# Designing a minibinder against a YdhR family protein

The target is a YdhR family protein from Gammaproteobacteria.

Target sequence: MMELHSEWVEIMHIQVVTFSSDISRDDYEAMVLEGAPVWAAVPSLIIKHFVYNFEEHKFGGIYLWEDEESMQEYCKSDLFKSVIEHPAFSDHKSQIFEVHELGRIMQENK

Starting binder: SDQEMALSLARIAITIVVEYAGKKKLTDAELQARLQQVYDNFTKYMRIKGMTQEEIDEVLRKMREIAEEVIAEERRKNQ

Here is the predicted structure of the unmutated complex.
Amino acid sequence: MMELHSEWVEIMHIQVVTFSSDISRDDYEAMVLEGAPVWAAVPSLIIKHFVYNFEEHKFGGIYLWEDEESMQEYCKSDLFKSVIEHPAFSDHKSQIFEVHELGRIMQENK
Amino acid sequence: SDQEMALSLARIAITIVVEYAGKKKLTDAELQARLQQVYDNFTKYMRIKGMTQEEIDEVLRKMREIAEEVIAEERRKNQ
Repeated sequence: MMELHSEWVEIMHIQVVTFSSDISRDDYEAMVLEGAPVWAAVPSLIIKHFVYNFEEHKFGGIYLWEDEESMQEYCKSDLFKSVIEHPAFSDHKSQIFEVHELGRIMQENK
Repeated sequence: SDQEMALSLARIAITIVVEYAGKKKLTDAELQARLQQVYDNFTKYMRIKGMTQEEIDEVLRKMREIAEEVIAEERRKNQ
């Protein structure tokens, strides 16, 4: 009885993609500016955080998805392929996490 | 050019939205709302790039033409 609604509730997913690069700060910032409006159009992508650590030469995206299906469609897309195959980047790693709903909701109250 | 880059990126974004709308069978109103978000976000991008209002208006006009083209193509595929 109590689990009937879990099949009807979409589970938010976090996708973490990281890679290495010697890209300059100016080139990276230009790439972010070009990318941000494109990723804003991706369906059910709540936000992509473009993340960086220039000292460690590590970069990436942290994605918050409304549902798994939309994330999986993105992973098959030419858009994601362009990230994975970008010549400035190497050593790609990807991790996917499900977001615990109660952990999130308990922080959203005023 | 900044205009050519903006149009290239916009075509990608518009294609993403229109293909999703076809797959999920969004209403025309829902599709246009999502396209309007694309236009608003690209206006922001073009302003940050320092484009003039005349250049921005021209790109937006071309983006709307691209959207009509992509919509027509999607409808032909689905008959």

All structures here are computed, and whether a substitution strengthens, weakens or preserves binding is likewise a prediction rather than a measurement.

## 1. I16→L + Y20→Q + K23→H

Judged against the starting design, the first running best, the I16→L + Y20→Q + K23→H candidate's predicted hold on the target is far looser. On binder helix 1, I16 originally rests against target V42 and P43, Y20 lies against P43, and K23 forms a salt bridge with target E73. The candidate cannot be placed reliably. Glutamine lacks a ring and histidine is mostly uncharged, so both packing and charge pairing may suffer.

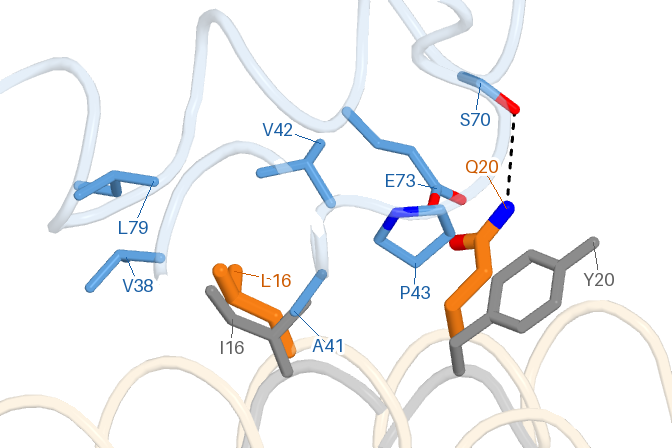
I16→L and Y20→Q near target V42 and P43, with old side chains gray, new ones orange and target residues blue. The close-ups each come from a single predicted structure, whose polar contacts are dashed; a bond that most other predictions lack is treated as absent in the text.

## 2. V17→I

With V17→I, predicted recognition of the target is poorer. Both side chains touch target A41 from helix 1. Isoleucine's extra carbon finds no new partner, and the contacts do not explain the decline.

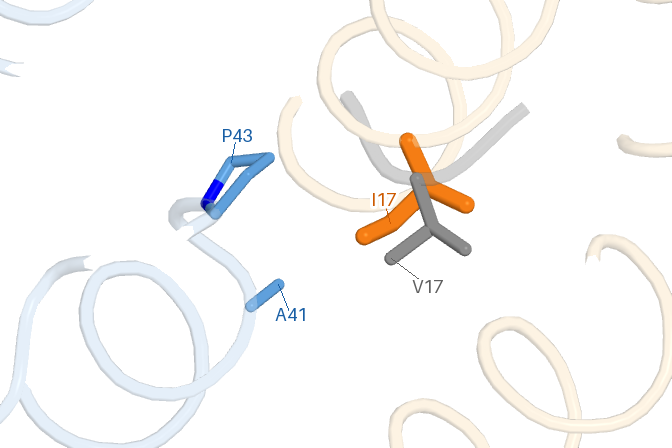
V17→I beside target A41 and P43.

## 3. K23→R

In silico, K23→R looks like an even exchange. Arginine keeps the salt bridge with target E73, suggesting that either long, positive side chain serves here. The running best retains lysine.

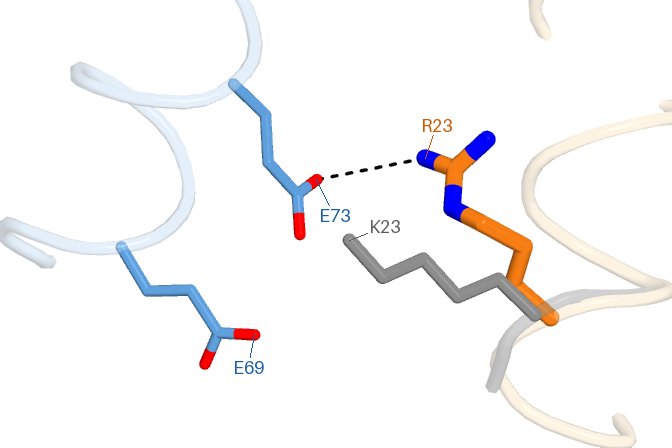
K23→R with target E69 and E73.

## 4. Y20→L

The predicted consequence of Y20→L for complex formation is a large loss. Tyrosine covers target P43, whereas the leucine candidate has no dependable binding geometry. Aromatic faces stack well on proline rings, and this single substitution suggests that hydrophobicity alone is insufficient.

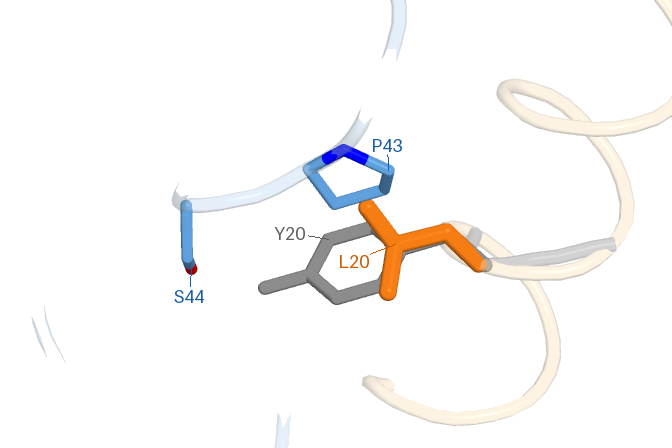
Y20→L, overlaid on the earlier pose, near target P43 and S44.

## 5. I16→H + Y20→H + K23→R

With I16→H + Y20→H + K23→R, the binder is expected to bind much less readily. Its position on the target becomes uncertain. Since K23→R is tolerated alone, suspicion falls on the histidines, which offer a more polar surface to the target's V42 and P43.

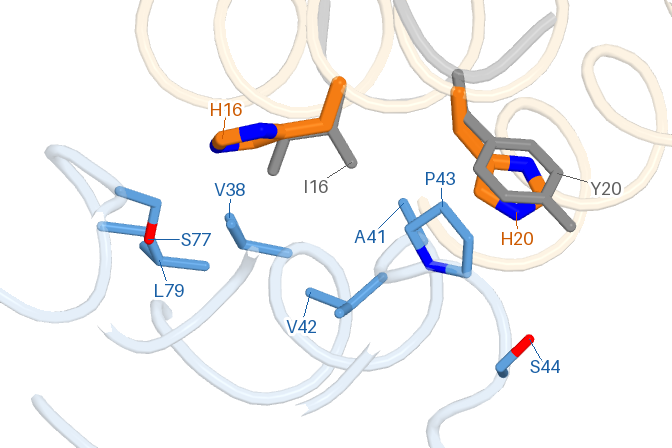
I16→H and Y20→H, overlaid on the earlier pose, around target V42 and P43.

## 6. L9→H + A13→K + F42→R

The L9→H + A13→K + F42→R candidate has a far looser modelled hold than the running best. Before substitution, binder L9 lies against target E34 and V38, A13 grazes V38 and A41, and F42, on helix 2, meets P37. No trustworthy complex emerges afterward, plausibly because bulky polar groups suit this largely nonpolar stretch of target helix poorly.

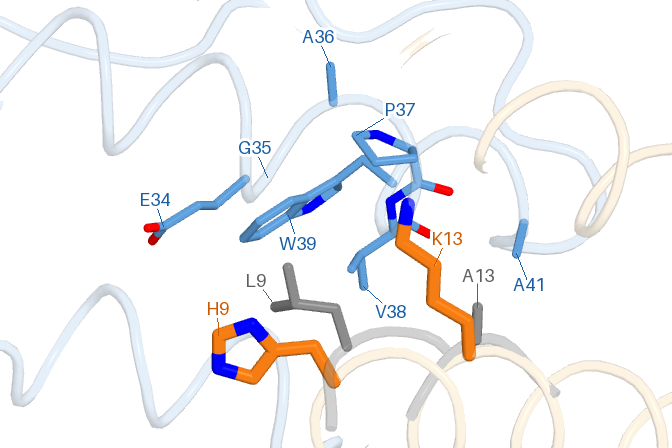
L9→H and A13→K, overlaid on the earlier pose, near target E34, V38 and A41.

## 7. L9→S + V17→A + F42→G

For L9→S + V17→A + F42→G, computed recognition is much poorer. Each substitution shrinks a side chain, removing surface that meets target E34 and V38, A41, and P37, respectively. The binder finds no convincing placement, probably for want of hydrophobic packing.

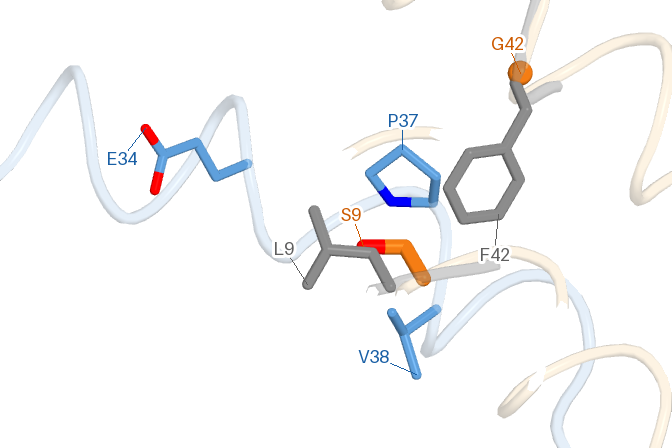
L9→S and F42→G facing target E34, P37 and V38.

## 8. Y45→W

Checked computationally, Y45→W looks like a major downgrade. From helix 2, Y45 spans target L33, E34 and P37, but with tryptophan the docking is unresolved. Both residues are aromatic, so the site probably depends on tyrosine's particular size and shape, or on its hydroxyl.

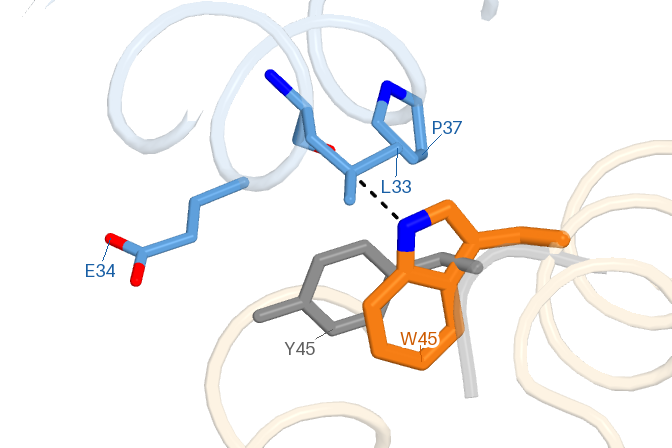
Y45→W beside target L33, E34 and P37.

## 9. L9→F + F42→Y + Y45→W

The modelled effect of L9→F + F42→Y + Y45→W on complex formation is a large loss. Larger side chains replace those meeting the target from L33 to V38, and no reliable arrangement results. Y45→W is very damaging by itself, so little can be learned about the other two.

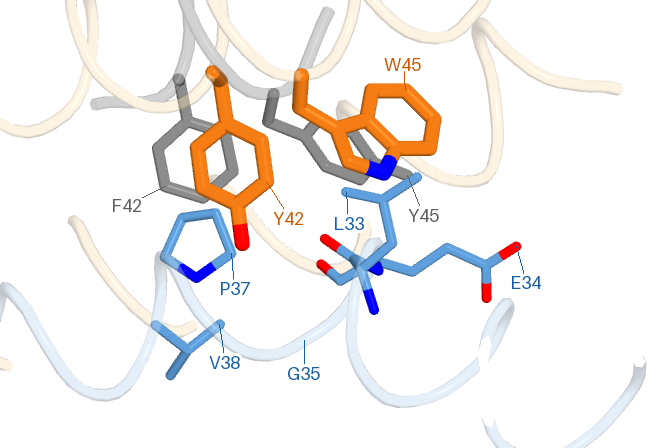
Y45→W and F42→Y near target L33, E34 and P37.

## 10. N41→D

With N41→D, the binder is predicted to bind more readily. On helix 2, asparagine sits against target P37, while aspartate only brushes P37 and A40. The contacts do not account for the gain. The added negative charge might act on the binder's own helix or on overall electrostatics. This candidate becomes the running best, and D41 is carried forward.

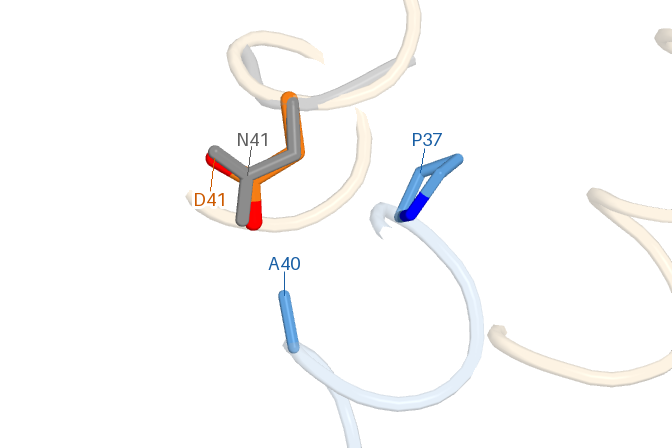
N41→D beside target P37 and A40.

## 11. A13→D + I16→Q + F42→K

Against the new running best, the predicted hold of A13→D + I16→Q + F42→K is far looser. The original residues face the target's nonpolar P37, V38, A41, V42 and P43, and their replacements leave no credible complex. Burying polar or charged groups here would likely cost their hydration with little in return.

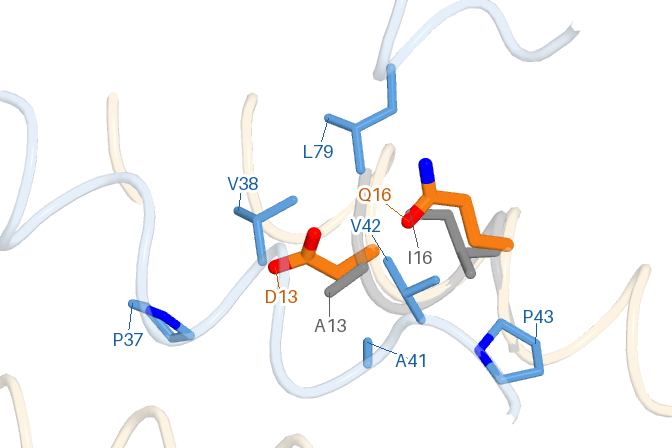
I16→Q and A13→D, overlaid on the earlier pose, near target V38, A41, V42 and P43.

## 12. V17→W + Y20→W + K24→R

In the V17→W + Y20→W + K24→R candidate, predicted recognition is much poorer. In the running best, V17 and K24 lightly touch target A41 and E69, respectively, and Y20 covers P43. The candidate's orientation cannot be established. Arginine preserves the charge, so crowding by the tryptophans is the likelier cause, though neither is tested alone.

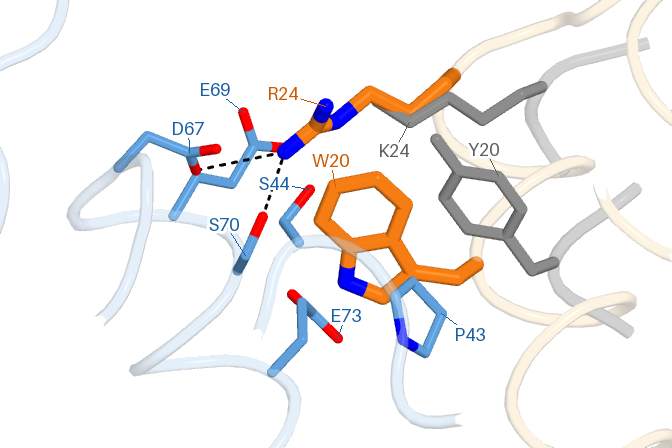
Y20→W and K24→R near target P43, E69 and E73.

## 13. A10→G

In silico, A10→G looks neutral. Neither residue makes a lasting contact with the target from this helix 1 position. Glycine often destabilizes helices, but no clear penalty appears. Alanine stays in the running best.

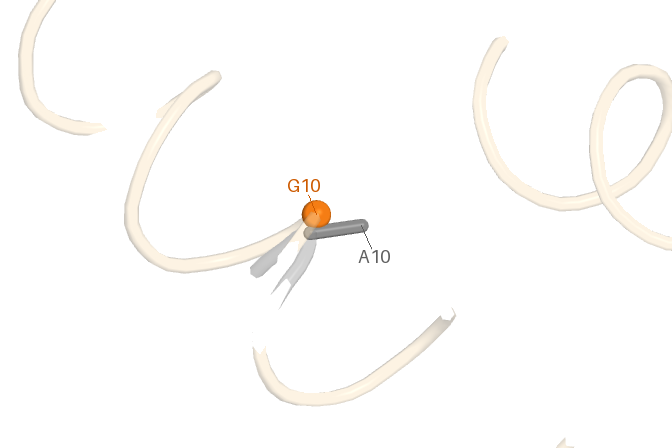
A10→G, with no target residue close enough to be drawn.

## 14. I16→M + K23→A + Y45→K

The computed consequence of I16→M + K23→A + Y45→K is a large loss in complex formation. The candidate has no well-defined position on the target. It gives up the branched side chain at target V42 and P43, the charge paired with E73, and the ring over L33, E34 and P37. Any of these could contribute.

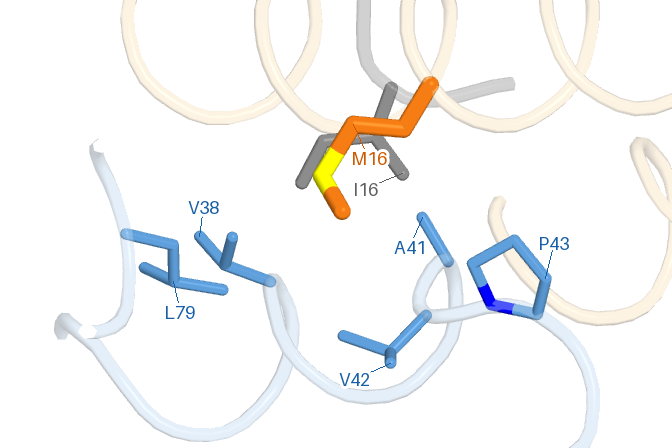
I16→M near target V42 and P43.

## 15. K49→N

With K49→N, the binder is expected to bind less readily. Lysine, on helix 2, lies against target L33, while the shorter asparagine only skims L33 and E34. Elsewhere, binder I16 loses target V42 and P43, and Y45 loses E34, as binder I16, V17 and V38 settle against target A41. Lysine's long hydrocarbon stem may therefore help hold the whole interface in register.

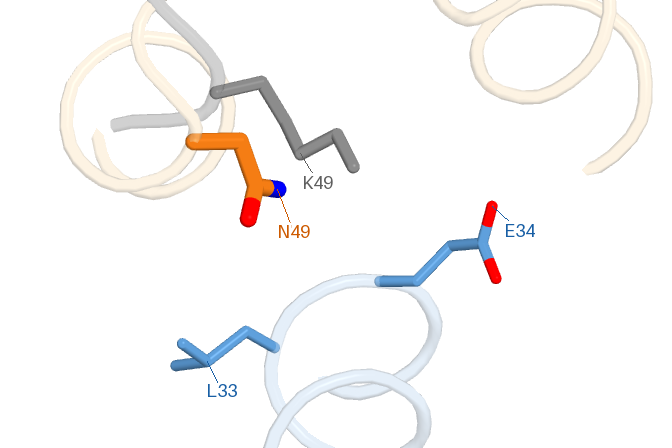
K49→N beside target L33 and E34.

## 16. M5→K + K23→R + R34→Y

Compared with the running best, M5→K + K23→R + R34→Y has a firmer predicted hold. Near the start of helix 1, K5 keeps methionine's packing against target E34 and adds a salt bridge to it. R23 maintains the bridge to target E73, which binder K24 now also reaches, although I16 slips off target P43. Binder position 34, on helix 2, has no persistent target contact before or after.

K23→R was neutral earlier, making K5 an attractive explanation, but neither M5→K nor R34→Y is isolated. All three substitutions join D41 in the new running best.

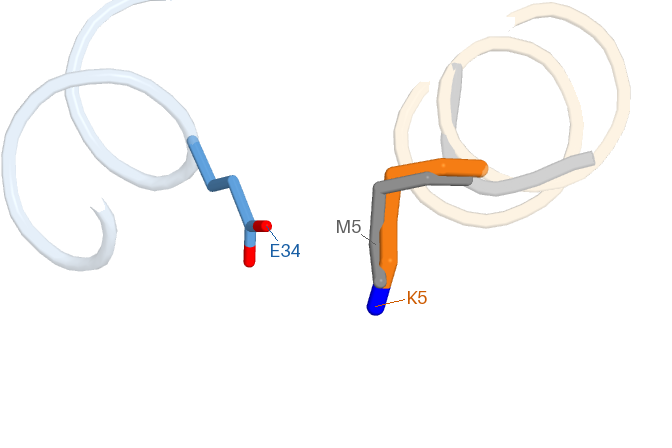
M5→K beside target E34.

## 17. K5→M + D41→N + E54→A

For K5→M + D41→N + E54→A, modelled recognition is poorer. Methionine loses the salt bridge and scarcely reaches target E34, while binder V17 gains contact with target A41. Position 41 brushes target P37 and A40 as either residue, and position 54, on helix 3, makes no stable contact. The result is consistent with K5 and D41 being useful, without separating them from each other or from E54→A.

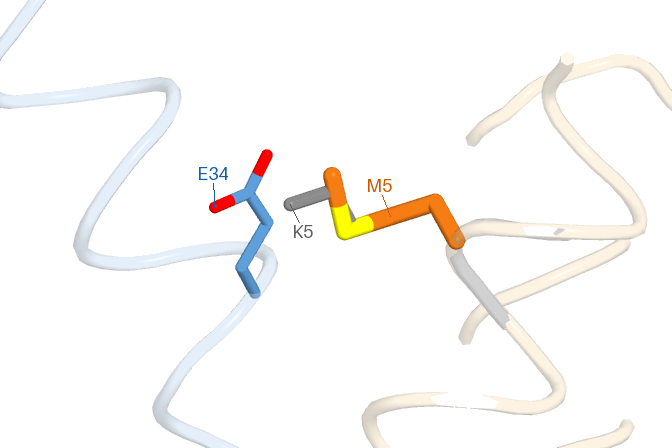
K5→M beside target E34.

## 18. L9→A + F42→Q + Y45→S

By computation, L9→A + F42→Q + Y45→S looks like a major downgrade. A9 and Q42 keep only glancing contact with target E34, V38 and P37, and S45 trades tyrosine's broad packing for a hydrogen bond to the backbone of target L33. Binder I12 now meets target V38 and K49 pairs with E34, but the K5 bridge to E34 and the K24 bridge to E73 disappear. The new contacts apparently cannot repay these losses.

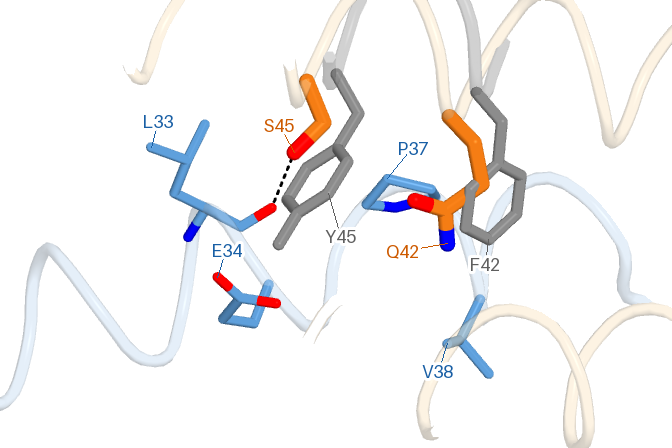
Y45→S and F42→Q facing target L33, E34 and P37.

## The final design

The best design overall is candidate 16, which differs from the start by M5→K + K23→R + R34→Y + N41→D. It is predicted to bind far better than the starting design, and its interface is modelled with confidence.

Final binder: SDQEKALSLARIAITIVVEYAGRKKLTDAELQAYLQQVYDDFTKYMRIKGMTQEEIDEVLRKMREIAEEVIAEERRKNQ

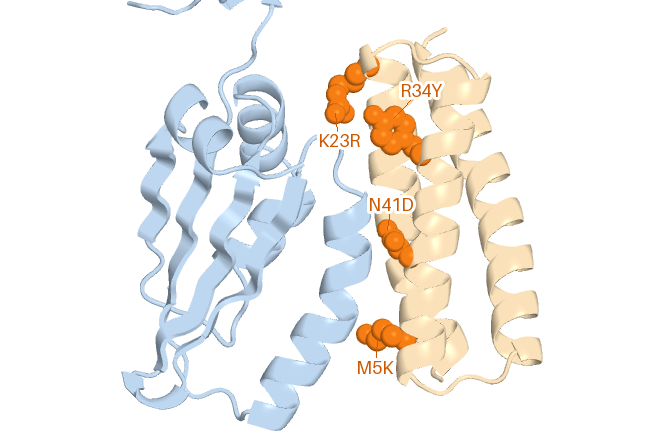
The final complex, with the target pale blue, the binder pale orange and side chains that differ from the start as orange spheres.

## What this target wants from a binder

The predictions favor closely fitted nonpolar side chains at the center of the interface. On helix 1, L9 meets target E34 and V38, I16 meets V42, and Y20 covers P43. On helix 2, F42 meets target P37, Y45 spans L33, E34 and P37, and I48 and the stem of K49 rest against L33. Single substitutions support keeping Y20, Y45, K49 and V17. The case for L9, I16 and F42 rests on combined substitutions, and I48 is untested.

Around this center, the predictions favor long, positive side chains facing the target's glutamates: K5 at E34, lysine or arginine at position 23 for E73, and K24 at E69 and E73. They also prefer aspartate to asparagine at binder position 41, for reasons the contacts leave open.

The changes they disfavor are making the central residues polar, trimming them down, or enlarging them, as with tryptophan at position 45. Even a conservative exchange can be costly on this surface.